# Fitting a nanobody to ribosomal protein L14

The starting design is a 116-residue nanobody, modelled against ribosomal protein L14 from Mesostigma viride. It sits across a group of the target's strands, touching them with its framework as well as its CDR loops.

Target sequence: MIPVGAVIKVIDNTGVRWVRCLKVLDRASRDGGSVGDRIVVSVLSSKPKEKLHIQKGEVKLALIVETKKELGRINGTRISFSQNGAVLLNAQGQILGTRILYPVTHELREKKLVKILSLAPSVV

Starting nanobody: QVQLVESGGGLVQPRGSLRLSCAASGFPHSPPYASWYRQAPGKEREMVSTILWDGSYANYSDSVKGRFTISRDNAKNTVYLHMNSLKPEDTAVYYCNAQSDYSEPWGQGTQVTVSS

Computed backbone of the complex, before any changes:
């Protein structure tokens, strides 16, 4: 669960590095967000990019892709990430960047996030 | 279908005040947030202020913090930018923007001119 106020790493190639979760859109409660939830974020840190001019303080939509919470698999193995990770979205709910910079998990297929799987360097 | 209309711009003297309005129509649901941006001649568009529609959060750029206030009126589906202590460097076209489920509409902009 990613609570409101949490700092989240951006794992796409938009130039944004860190964002803060302001609101979880797909839930009525304040328990936080999980993988596949859309969130509203503010940009805390970004690096200059010629194609995208996303400023510190701007508010954007994002999608939670990875969490530190352990994922159990049917074969008894468990997977977790060192950091929570999100990607930025456009208004249509599509990934704003063109690539994912880090491995993602097969569990994203169950969430119908096939586009993210296609843009990642590997699927674990 | 989804439209944003800015209004309230004009010519004002330094230290003056204006209230900009951004009326939203055609939204099937309230947008998650609405933002004000501005663009001065020869400069890049910059973020001014953003408000979440549920009222839980608002922010401001450093250049306007303490002088501008963003607010909303859910009954009128309208976002306001209350500008106080205006300076010549605030002269710009002001745009509002909101996220909807299938678009990110922008208004046509409203000119704010602060005389020197």
């Amino acid at each position: 669960m990613i609570p409101v106020g949490a700092v989240i790493k951006v794992i796409d190639n938009t130039g944004v590095r860190w964002v803060r979760c302001l609101k979880v859109l797909d839930r009525a409660s304040r328990d936080g967000g999980s993988v596949g939830d859309r969130i509203v974020v503010s940009v805390l840190s970004s690096k200059p990019k010629e194609k995208l001019h996303i400023q510190k303080g701007e508010v954007k939509l994002a999608l939670i892709v990875e969490t530190k919470k352990e994922l159990g698999r049917i074969n008894g193995t468990r997977i977790s990430f060192s950091q929570n990770g999100a990607v930025l979205l456009n208004a249509q709910g599509q990934i704003l960047g063109t690539r994912i910079l880090y491995p993602v998990t097969h569990e994203l297929r169950e969430k119908k996030l096939v586009k993210i799987l296609s843009l990642a360097p590997s699927v674990v | 279908q989804v439209q944003l209309v800015e209004s309230g711009g004009g010519l004002v003297q330094p230290r003056g005040s204006l209230r900009l309005s951004c009326a939203a129509s055609g939204f099937p649901h309230s947008p998650p947030y609405a933002s004000w941006y501005r663009q001065a001649p020869g400069k890049e568009r910059e973020m001014v202020s953003t408000i979440l529609w549920d009222g839980s959060y608002a922010n401001y750029s450093d250049s306007v913090k303490g002088r501008f206030t963003i607010s909303r009126d859910n009954a009128k589906n309208t976002v306001y930018l209350h500008m106080n202590s205006l300076k010549p460097e605030d002269t710009a076209v002001y745009y509002c923007n909101a996220q909807s489920d299938y678009s990110e509409p922008w208004g046509q902009g409203t000119q704010v001119t602060v005389s020197s």

Numbering runs sequentially along each chain and follows no antibody scheme. In CDR1, Y33 lies on the target's V40, V59, K60 and L61. In CDR2, L52 and Y57 rest on target L22, while D54 pairs with target K23. Framework residues Y37, R45 and M47 meet the target's stretch from Q55 to E58.

Every structure and every effect on binding described here is computed, not measured. All substitutions are in the nanobody, and each mutant is compared with the baseline, the best design up to that point.

## L52→M, D54→P, Y102→W and S103→N

What happens when CDR2 and CDR3 change together? The combination of L52→M, D54→P, Y102→W and S103→N is predicted to weaken binding. M52 extends to target K23 and V40, and N103 hydrogen-bonds to the backbone of target K51, but proline cannot keep D54's salt bridge to K23. The nanobody also shifts, losing framework hydrogen bonds to target E58 and Q55. No single substitution can be blamed.

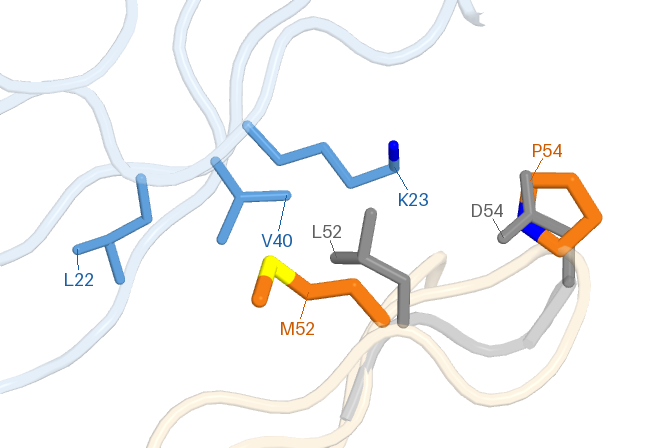
L52→M and D54→P near target L22, K23 and V40, with the old binder overlaid on the new pose, old side chains gray, new ones orange and target residues blue. Here and below, any dashes link polar atoms that lie close in one sampled model; only those that persist from model to model count as bonds in the text.

## Y57→W

Is there room for a larger ring in CDR2? Y57→W is predicted to be neutral. Tryptophan keeps the contact with target L22 and adds K23. As the pose shifts, nanobody Y37 trades its hydrogen bond to target E58 for one to the V59 backbone, and other gains and losses seem to cancel.

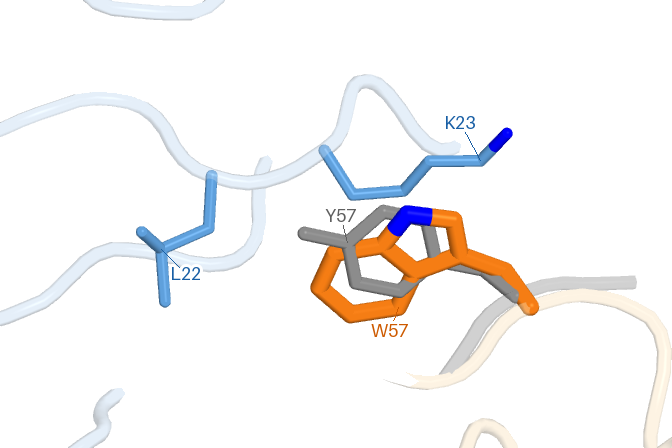
Y57→W beside target L22 and K23, with the old binder overlaid on the new pose.

## S103→A

Does removing a hydroxyl from CDR3 matter? S103→A is predicted to strengthen binding, and it enters the baseline. Neither serine nor alanine touches the target consistently. Neighbouring Y102 now lies against target H53 and hydrogen-bonds to E58, so the loop may settle differently, though the contacts leave the cause uncertain.

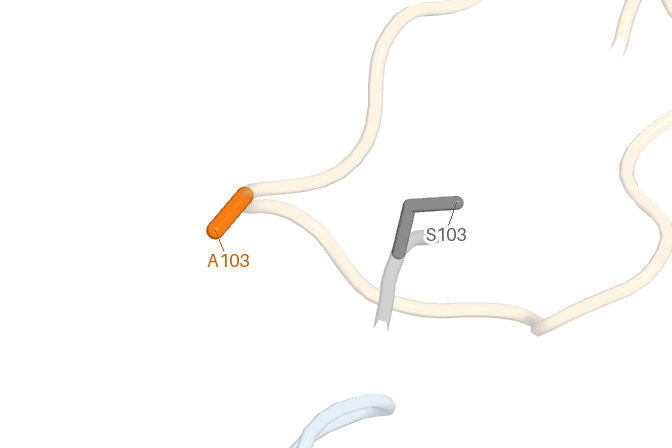
S103→A, with the old binder overlaid on the new pose and no target residue near enough to show.

## Y33→F

And removing one from CDR1? Y33→F leaves predicted binding about the same. Phenylalanine gives up the hydrogen bond to the target's V59 backbone but still covers V40, V59, K60 and L61. On this largely nonpolar patch, the ring appears to matter more than its hydroxyl.

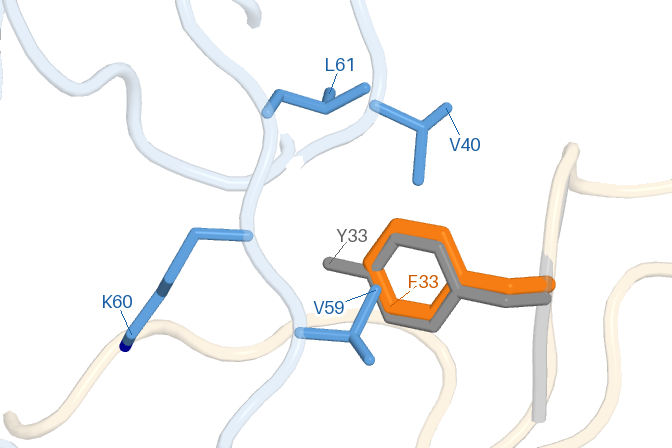
Y33→F against target V40, V59, K60 and L61.

## N59→T

Can one small polar residue replace another at the end of CDR2? N59→T is a large predicted loss. The asparagine hydrogen-bonds to the backbone of target G57, whereas the shorter, branched threonine only grazes target V59. Framework hydrogen bonds from Y37 to target E58 and from R45 and M47 to target Q55 also vanish, suggesting that N59 helps hold this edge of the interface in place.

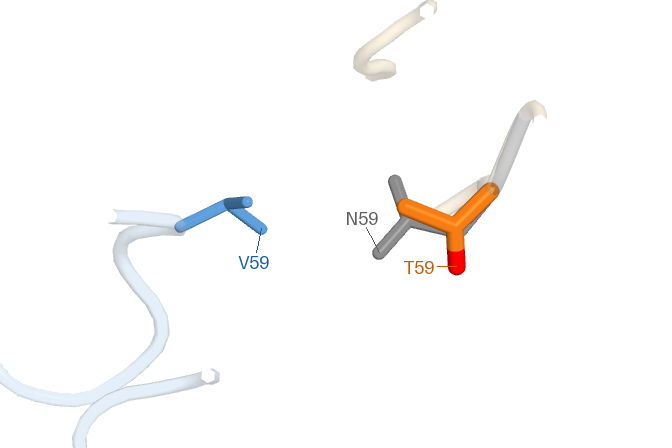
N59→T near target V59, with the old binder overlaid on the new pose.

## S30→V, W53→D, Y102→G and E104→N

What about changing all three loops? Together, S30→V, W53→D, Y102→G and E104→N are predicted to be neutral. D53 gains a salt bridge to target K23, while V30 stays off the target. In CDR3, Y102's contacts with target H53, I54 and E58 disappear, and the G102 backbone takes over from E104 in hydrogen-bonding to target Q92. These exchanges may simply balance.

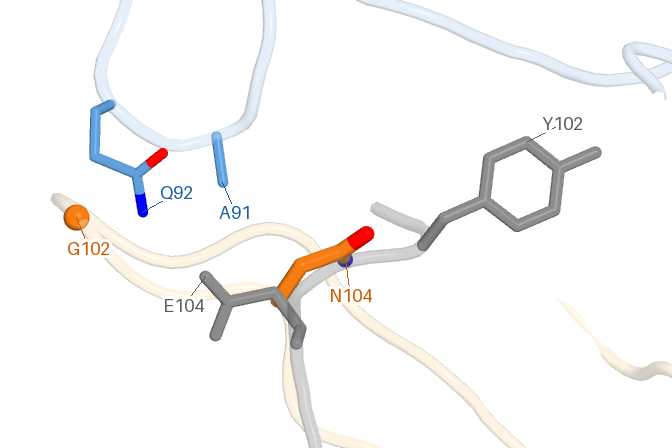
Y102→G and E104→N near target A91 and Q92, with the old binder overlaid on the new pose.

## Y102→I

Does CDR3 need its tyrosine? Y102→I makes no clear difference to predicted binding. Isoleucine abandons target H53, I54 and E58 and merely brushes Q92, while framework E44 picks up a hydrogen bond to H53. The tyrosine's contacts look dispensable, which makes them a doubtful explanation for the earlier gain from A103.

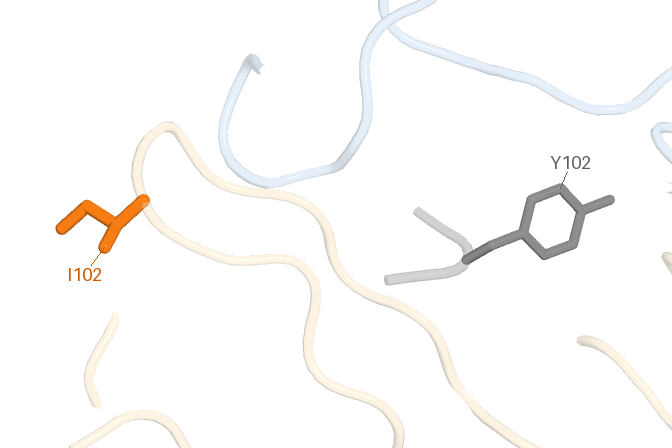
Y102→I, with the old binder overlaid on the new pose and no target residue within view.

## S30→I, Y33→W, Y102→G and E104→N

How does a bulkier CDR1 fare alongside a trimmed CDR3? With S30→I, Y33→W, Y102→G and E104→N, predicted binding holds level. W33 covers the same target patch as tyrosine, without the hydrogen bond to V59. None of I30, G102 and N104 makes a lasting contact, so the design again seems to manage without Y102 and E104.

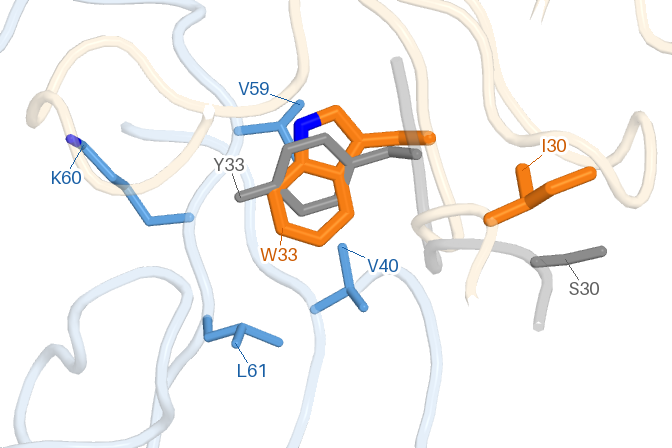
Y33→W and S30→I, shown with target V40, V59, K60 and L61.

## L52→Y, N59→G, S100→R and D101→V

Can CDR2 and CDR3 absorb changes in both size and charge? L52→Y, N59→G, S100→R and D101→V give a far poorer predicted binder. In the baseline, these positions meet target K23, G57, K60 and N90, respectively. The mutant has no reliable modelled placement, so its contacts cannot be read. Losing N59 is one plausible contributor, given the threonine result, but nothing here isolates it.

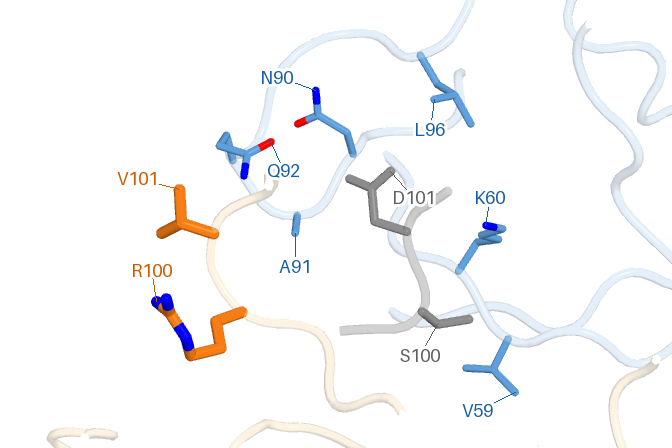
S100→R and D101→V, with the mutant overlaid on the earlier pose near target V59, K60, N90, A91, Q92 and L96.

## Y57→I

Will an aliphatic side chain do at position 57? Y57→I is expected to hurt badly. Isoleucine touches target L22 and K23, just as tryptophan does, yet the framework loses Y37's hydrogen bond to target E58 and M47's to target Q55. Since tyrosine and tryptophan both serve, a broad aromatic face may seat the nanobody in a way that a branched chain cannot.

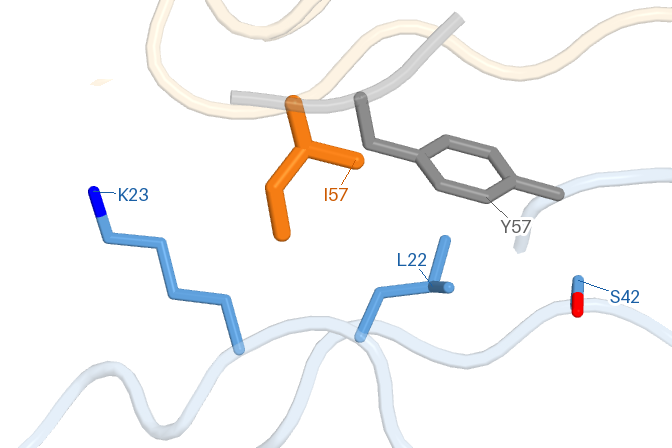
Y57→I beside target L22, K23 and S42.

## P32→Y

What if CDR1 exchanges a proline for a tyrosine? P32→Y is predicted to be beneficial and joins A103 in the baseline. Where proline only skims target L25, V40 and L61, tyrosine rests on L25 and hydrogen-bonds to R38. Nanobody D101 gains a salt bridge to R38 too, and Q99 reaches target L61, although Y33 lets go of L61 and Y102 leaves H53 and E58. Fuller coverage around L25 is a plausible source of the gain.

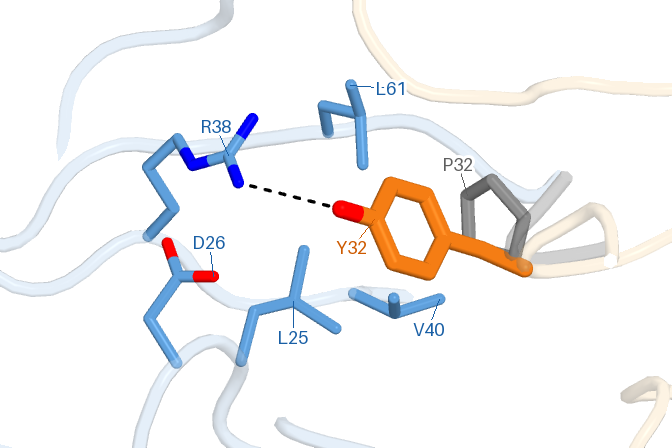
P32→Y among target L25, D26, R38, V40 and L61.

## S30→I, Q99→M, Y102→G and E104→N

What does a reworked CDR3 do, with one more change in CDR1? S30→I, Q99→M, Y102→G and E104→N bring a predicted gain, and all four are carried forward. M99 loses glutamine's hydrogen bond but keeps its contacts with target L61 and A91, nonpolar partners that suit methionine. The backbone of flexible G102 hydrogen-bonds to target A91 and Q92, and Y32 now reaches L61. I30 stays clear of the target, and N104 hardly meets it.

The other three substitutions appeared earlier in a neutral mutant, which hints at a role for M99. That mutant also differed at positions 32 and 33, however, so the credit stays with the set.

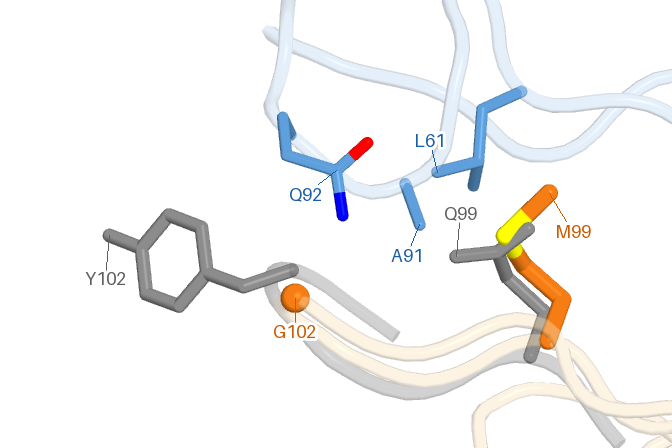
Q99→M and Y102→G beside target L61, A91 and Q92.

## Y33→W, L52→D, G102→T and A103→L

How does the design take three larger residues and a new acid? Y33→W, L52→D, G102→T and A103→L are predicted to be strongly deleterious. W33 keeps its patch, but D52 loses target L22, T102 lacks glycine's hydrogen bonds to target A91 and Q92, and L103 makes no stable contact. The salt bridges from D54 to target K23 and from D101 to target R38 break as well. The damage is spread too widely to assign to one substitution.

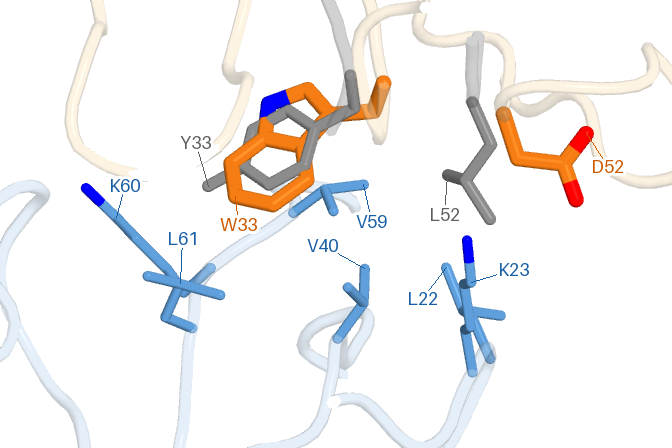
Y33→W and L52→D with target L22, K23, V40, V59, K60 and L61.

## Y32→L

Must position 32 be aromatic? Y32→L is predicted to bind about as well as the baseline. Leucine stays on target L25 but gives up L61 and the hydrogen bond to R38, while nanobody Y33 gains a hydrogen bond to the L61 backbone. Contact with L25, which both side chains supply, seems the more important job.

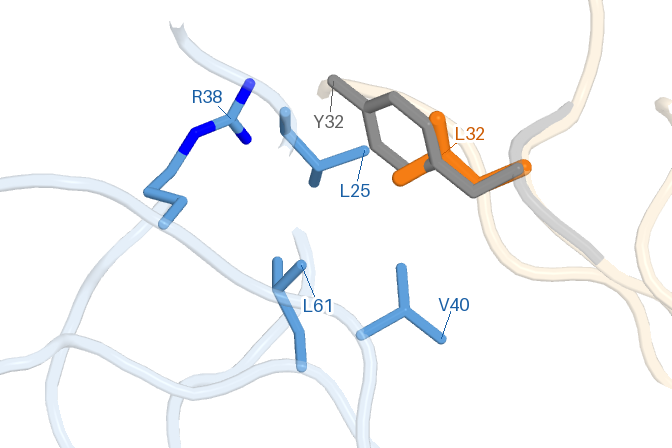
Y32→L near target L25, R38, V40 and L61.

## L52→Y

Can position 52 take a ring? L52→Y on its own is predicted to weaken binding sharply. Locally, tyrosine does more than leucine, touching target L22, K23 and V40 and hydrogen-bonding to the L22 and K23 backbone. But Y33 loses target K60, and the framework bonds from Y37 to target E58 and M47 to target Q55 break. The extra bulk probably pries the rest of the interface out of place.

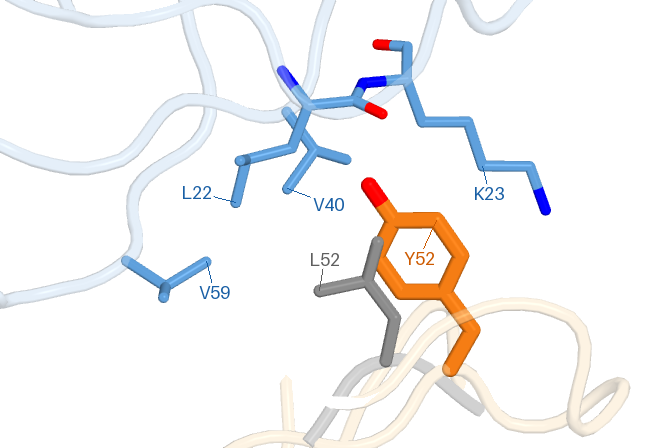
L52→Y with target L22, K23, V40 and V59.

## L52→S

What about a smaller residue there? L52→S is expected to hurt, though less than tyrosine. Short, polar serine no longer reaches target L22, and nothing replaces that hydrophobic contact. Leucine appears large enough to fill the space without crowding it.

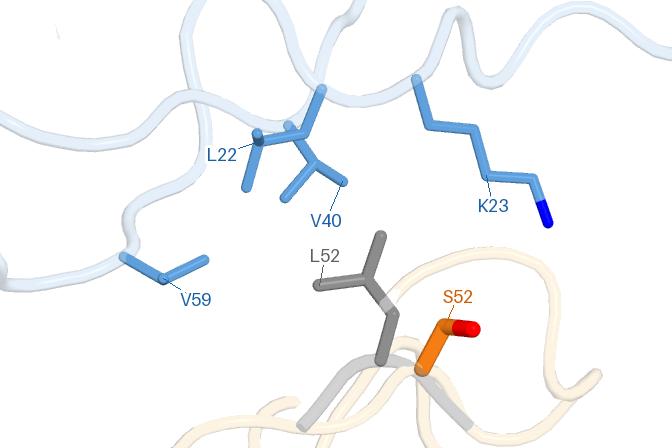
L52→S with target L22, K23, V40 and V59.

## Y33→W

What does tryptophan at position 33 do alone? Y33→W is predicted to be neutral. It keeps target V40, V59 and K60 and adds L61, while losing the hydrogen bond to the V59 backbone. As with phenylalanine, a different ring seems to cover this patch about equally well.

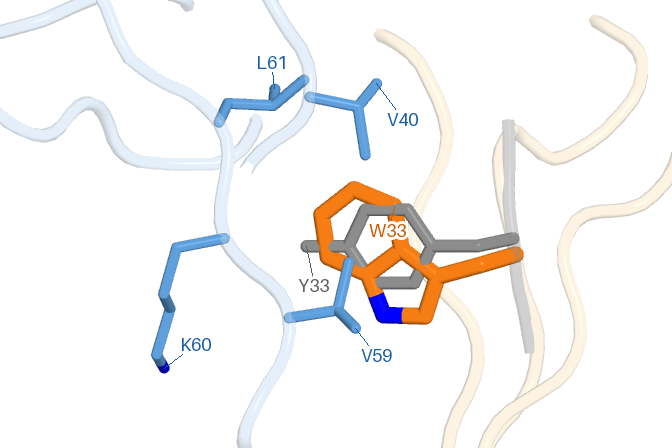
Y33→W against target V40, V59, K60 and L61.

## What the target wants

The best design carries S30→I, P32→Y, Q99→M, Y102→G, S103→A and E104→N. It is a far better predicted binder than the start, with a confidently modelled interface.

Final nanobody: QVQLVESGGGLVQPRGSLRLSCAASGFPHIPYYASWYRQAPGKEREMVSTILWDGSYANYSDSVKGRFTISRDNAKNTVYLHMNSLKPEDTAVYYCNAMSDGANPWGQGTQVTVSS

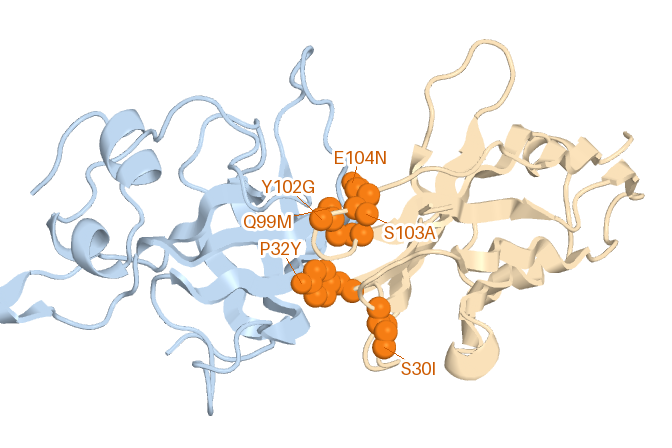
The final complex, with the target pale blue, the nanobody pale orange and side chains that differ from the start as orange spheres.

In CDR1, the predictions favor tyrosine or leucine at position 32, lying on target L25, and an aromatic ring at 33 over target V40, V59 and K60. In CDR2, they favor leucine at 52 and an aromatic at 57, both on target L22, with asparagine at 59 bonding to the target's G57 backbone. The preferred CDR3 combines alanine at 103 with methionine against target L61 and A91 and a glycine whose backbone meets A91 and Q92. Salt bridges from D54 to target K23 and D101 to target R38 accompany the best design, though neither is tested alone.

The predictions argue against tyrosine or serine at 52, isoleucine at 57 and threonine at 59. They also favor leaving the framework seated on target Q55 to E58: each single substitution that breaks M47's backbone hydrogen bond to Q55 is a large predicted loss, even when it adds contacts of its own.